Fitting an antibody to a phage MscS domain protein

An arginine on a beta strand, paired with acidic side chains from the antibody, anchors this site. It belongs to a mechanosensitive ion channel MscS domain-containing protein from an uncultured Caudovirales phage, and the sequence here may be just one domain.

Target: MLNLTDIRSTIISGHLSNEELDTLQTAITFARNQIAKRNTRSFIKGDTVKFTSNRNGVEHRGTVEKVGIKNIVVRTHVGLYRVPANMIEGY

Starting antibody Fv: VH: EVQLVESGGGLVQPGGSLRLSCAASGFTISNADMHWVRQAPGKGLEWVAYIDVDEGDTYYADSVKGRFTISADTSKNTAYLQMNSLRAEDTAVYYCARQLFDDDGGIELMAGLGYWGQGTLVTVSS VL: DIQMTQSPSSLSASVGDRVTITCRASQSIRNAVAWYQQKPGKAPKLLIYSANKLQSGVPSRFSGSRSGTDFTLTISSLQPEDFATYYCQQLRDGPTTFGQGTKVEIK

Binder residues are marked HC (heavy chain) or LC (light chain) and numbered sequentially along each chain; unmarked residues, including that arginine, Arg82, are the target's. Every structure and effect here comes from prediction, not measurement. Each variant is built on and compared with the baseline, the best design so far.

What does HC Y59F do to a CDR-H2 tyrosine that grazes Glu65 and Lys66? It is predicted to be neutral and is not kept. Phenylalanine still brushes Glu65, and the hydroxyl appears to contribute little.

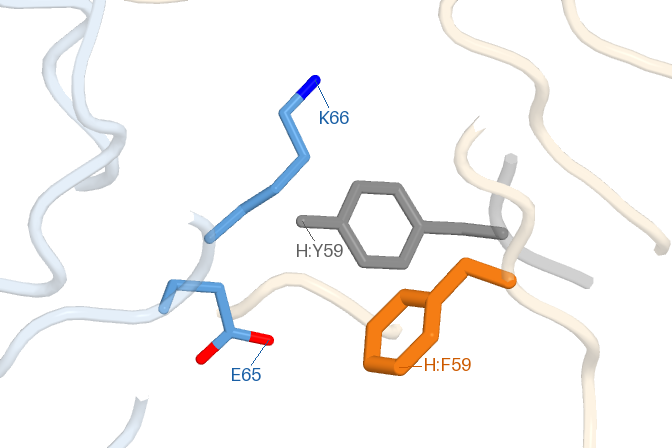
HC Y59F near Glu65 and Lys66, with the old side chain gray, the new one orange and target residues blue. In every panel, a dashed line is a polar contact in that particular model; a bond that most other predictions lack is treated as absent in the text.

In CDR-H3, HC Asp104 hydrogen bonds to Ser53 and forms a salt bridge with Arg55. How does HC D104Y fare? Predicted affinity falls. The model cannot place the antibody reliably, perhaps because a bulky, uncharged ring cannot pair with Arg55 as a carboxylate does.

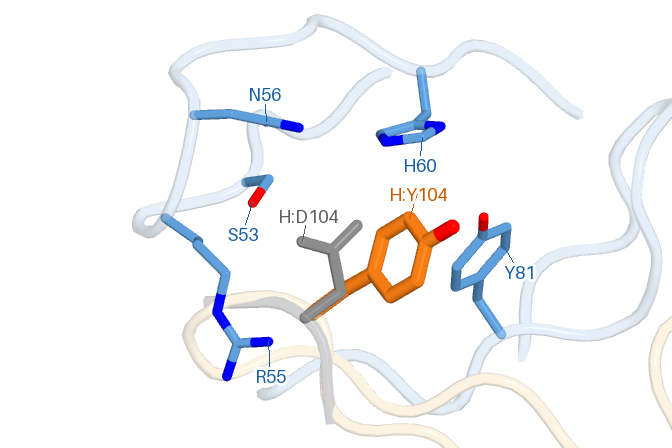
HC D104Y near Ser53 and Arg55.

What happens when HC D54E, Y59I and L109T come together? HC Asp54 pairs with Lys70, HC Tyr59 grazes Glu65 and Lys66, and HC Leu109 rests on Gly79 and Tyr81. The variant is a poorer predicted binder. Its pose is uncertain, and no single substitution can be blamed.

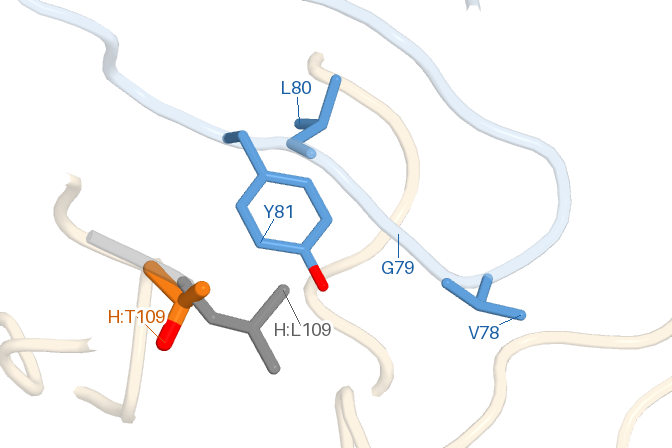
HC L109T near Gly79 and Tyr81.

LC Arg92, in CDR-L3, lies against His77, Val78 and Gly79 and hydrogen bonds to the His77 backbone, close to the likewise positive Arg75. What follows from LC R92Y? The modelled interaction gets stronger, making this the baseline. Tyrosine packs against Arg75 and hydrogen bonds to it through its own backbone. Replacing charge repulsion with packing probably explains the gain.

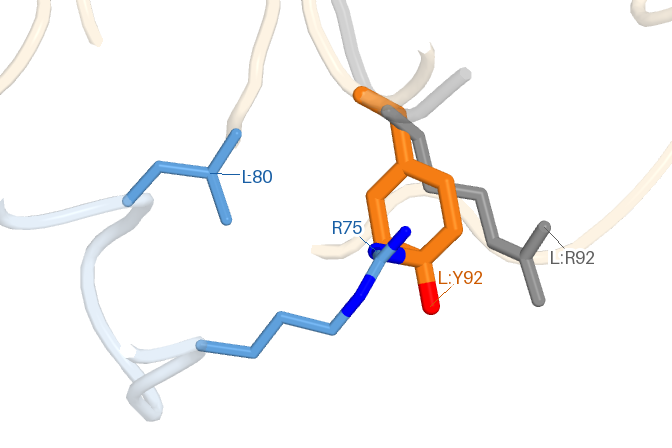
LC R92Y near Arg75 and Leu80, with the old binder overlaid on the new pose.

How does HC L109M alone affect the leucine's fit over Gly79 and Tyr81? It is predicted to be strongly deleterious, leaving no dependable pose. Methionine is also hydrophobic, so this surface may need leucine's compact, branched shape.

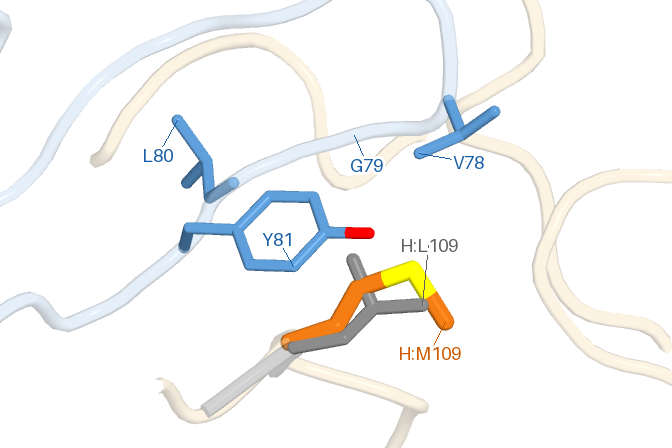
HC L109M near Gly79 and Tyr81.

What about combining HC Y59G, D104N and I107Y? HC Tyr59 now only skims Lys66, HC Asp104 holds Ser53 and Arg55, and HC Ile107 nestles among Phe51, Ser53, Tyr81, Val83 and Met87. Predicted affinity falls sharply, and the arrangement becomes uncertain. Lost charge or a crowded pocket could contribute, but the effects cannot be separated.

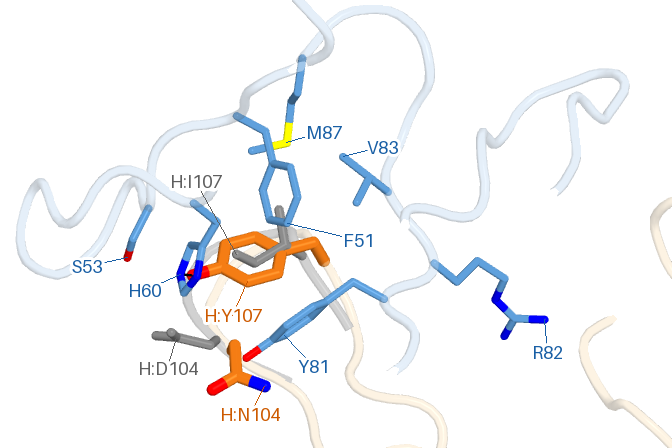
HC I107Y and D104N near Phe51, Ser53, Tyr81 and Met87.

HC I107L swaps the isoleucine in that largely hydrophobic pocket for its isomer. What does moving a branch do? The modelled interaction gets weaker. Leucine touches the same residues, and HC Asp104 even gains hydrogen bonds to His60 and Tyr81. The contacts do not explain the loss, though a subtle shape preference might.

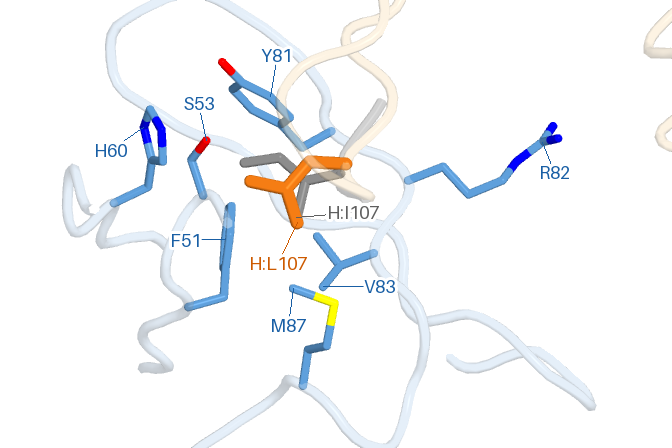
HC I107L among Phe51, Tyr81, Val83 and Met87.

HC Phe101 lies against Arg82. Where does HC F101V lead? It gives a poorer predicted binder. Valine scarcely reaches the arginine, and HC Asp52 switches its salt bridge from Lys66 to Arg82. An aromatic face probably suits the flat, positive end of arginine better than a small aliphatic group does.

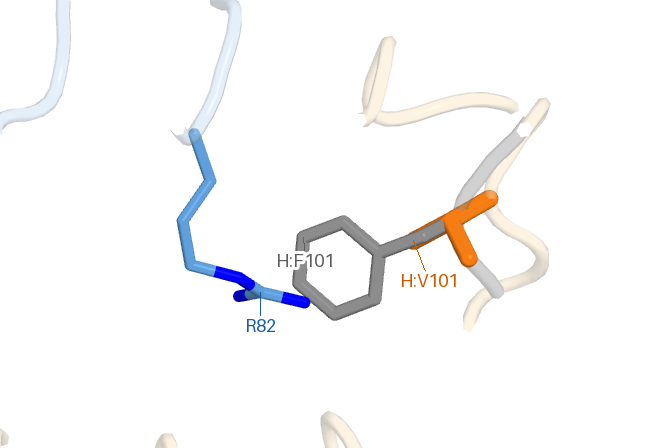
HC F101V beside Arg82.

How does HC D104T, a small polar replacement, fare where aspartate holds Ser53 and Arg55? It is predicted to be highly deleterious, and no trustworthy pose emerges. Threonine and tyrosine both offer a hydroxyl but no charge, which suggests that the carboxylate matters.

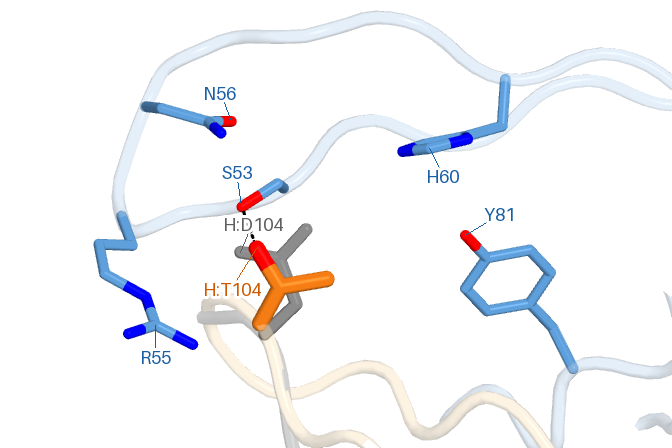
HC D104T near Ser53 and Arg55.

HC Gly106 makes only glancing contact with Pro84 and Met87. What is the effect of HC G106R? The modelled interaction gets much weaker, with the antibody's placement unresolved. The loop may need glycine's flexibility, or there may be no room for a long, charged side chain.

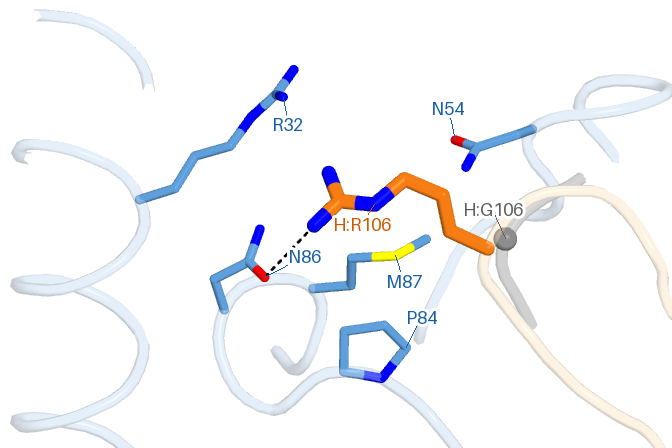
HC G106R near Pro84 and Met87.

HC Met110 packs on Leu80, and their backbones share a hydrogen bond. What comes of HC M110F? Predicted affinity rises, and the substitution joins the baseline. Phenylalanine keeps both interactions and also reaches Arg82, plausibly covering more of the strand. HC Asp52 again moves from Lys66 to Arg82, but that also happens with HC F101V, so the switch alone is an unlikely explanation.

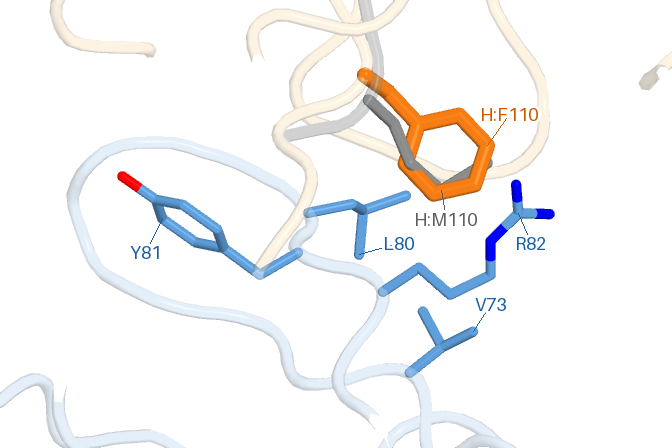
HC M110F near Leu80 and Arg82.

In CDR-L1, LC Arg30 leans on His77 and Val78. What does reversing its charge with LC R30E do? This is a better predicted binder and becomes the baseline. Glutamate touches His77 without forming a salt bridge, so the benefit may come from a better overall charge match to a basic surface.

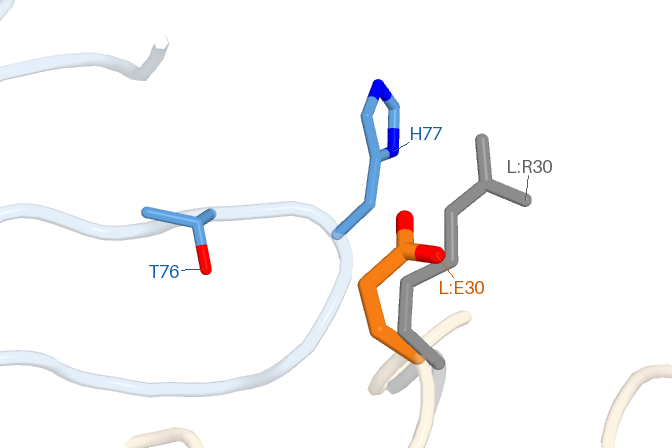
LC R30E near Thr76 and His77, with the old binder overlaid on the new pose.

HC I107K puts an amine where isoleucine meets Phe51, Ser53, Tyr81, Val83 and Met87. How does the pocket respond? Predicted affinity drops steeply. Lysine keeps most of the packing and hydrogen bonds to Asn54 and the Thr52 backbone, but HC Asp104 and HC Gly105 lose backbone bonds to the target. Confining a charge among hydrophobic residues probably costs more than the new bonds repay.

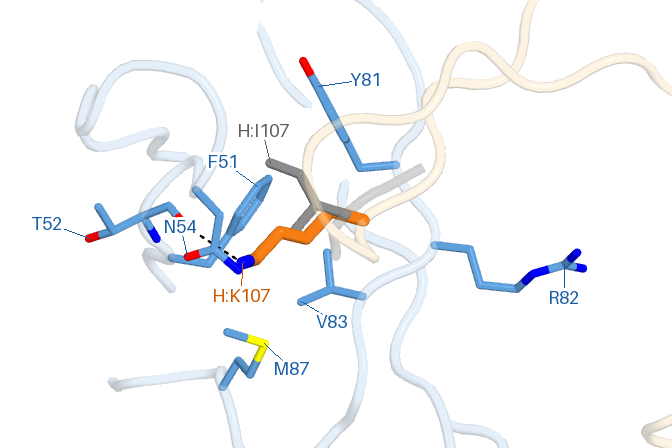
HC I107K near Phe51, Thr52, Asn54 and Tyr81.

HC Glu108 binds Arg82 through both a salt bridge and a backbone hydrogen bond. What happens with HC E108Q? The predicted effect is neutral, so glutamate stays. Glutamine preserves the backbone pairing and hydrogen bonds to Arg82. The charge may be dispensable because other acidic residues also attend this arginine.

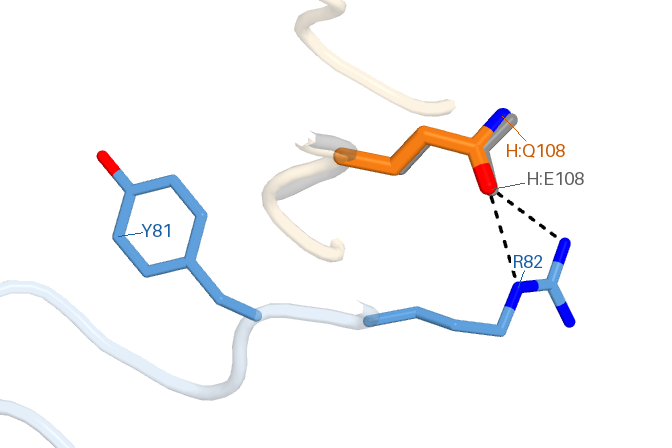
HC E108Q near Tyr81 and Arg82.

LC Asp93 forms a salt bridge with Arg75 but sits near the negative Glu65. How does LC D93T compare? Predicted affinity is essentially unchanged, and the baseline stands. Threonine just brushes Arg75 and Leu80; the lost attraction and relieved repulsion may cancel.

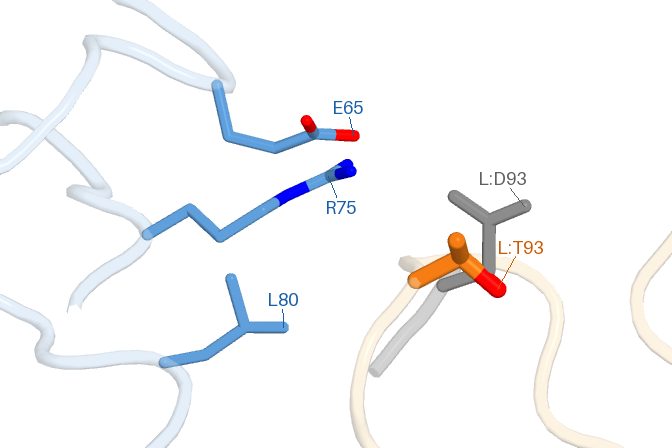
LC D93T near Glu65, Arg75 and Leu80.

What do HC G105Q, HC A111L and LC D93I do together? HC Gly105 hydrogen bonds to Asn54 through its backbone, HC Ala111 has no consistent target contact, and LC Asp93 lies between Glu65 and Arg75. The combination is predicted to be beneficial and is kept. HC Gln105 packs on Asn54, LC Ile93 packs on Lys66 and Val73, and HC Leu111 still has no steady partner. HC Asp102 also gains a salt bridge with Arg55. Added packing may help, but no substitution can be credited alone.

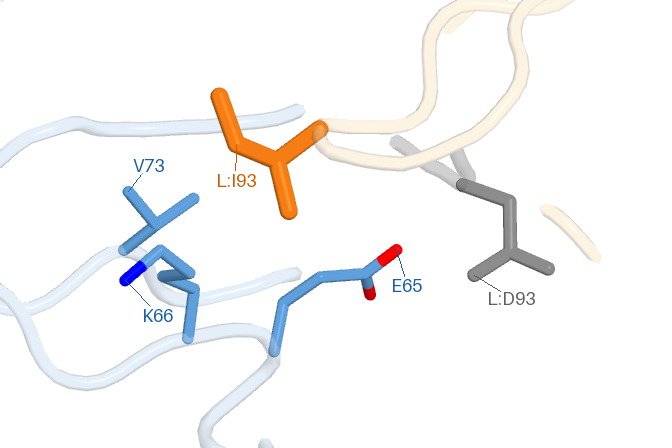
LC D93I near Glu65, Lys66 and Val73, with the old binder overlaid on the new pose.

That variant is the best overall, a far better predicted binder than the start, with a confidently modelled interface. It carries HC G105Q, M110F and A111L, and LC R30E, R92Y and D93I.

Final design: VH: EVQLVESGGGLVQPGGSLRLSCAASGFTISNADMHWVRQAPGKGLEWVAYIDVDEGDTYYADSVKGRFTISADTSKNTAYLQMNSLRAEDTAVYYCARQLFDDDQGIELFLGLGYWGQGTLVTVSS VL: DIQMTQSPSSLSASVGDRVTITCRASQSIENAVAWYQQKPGKAPKLLIYSANKLQSGVPSRFSGSRSGTDFTLTISSLQPEDFATYYCQQLYIGPTTFGQGTKVEIK

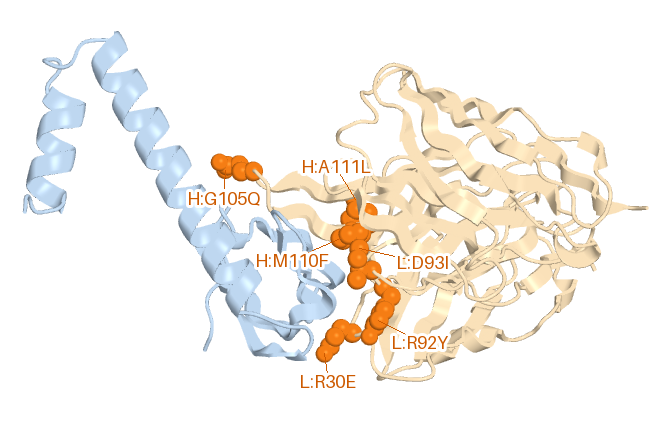
The final complex, with the target pale blue, the binder pale orange and the changed side chains as orange spheres.

So what does this target want? The predictions favor a CDR-H3 that pairs backbones with Leu80 and Arg82, with isoleucine at HC 107 in the hydrophobic pocket, leucine at HC 109 over Gly79 and Tyr81, and aromatic rings at HC 101 and 110 against Arg82. They favor keeping aspartate at HC 104, by Ser53 and Arg55, and glycine at HC 106. Acidic CDR-H1 and CDR-H2 residues meet Lys66, Lys70 and Arg82 in the final model, though none is tested alone.

On the light chain, the predictions prefer tyrosine at LC 92 and glutamate at LC 30, while HC 108 and LC 93 tolerate losing their charge. They argue against positive side chains at LC 30, LC 92, HC 106 and HC 107, and against assuming that similar hydrophobic residues are interchangeable at HC 107 and 109.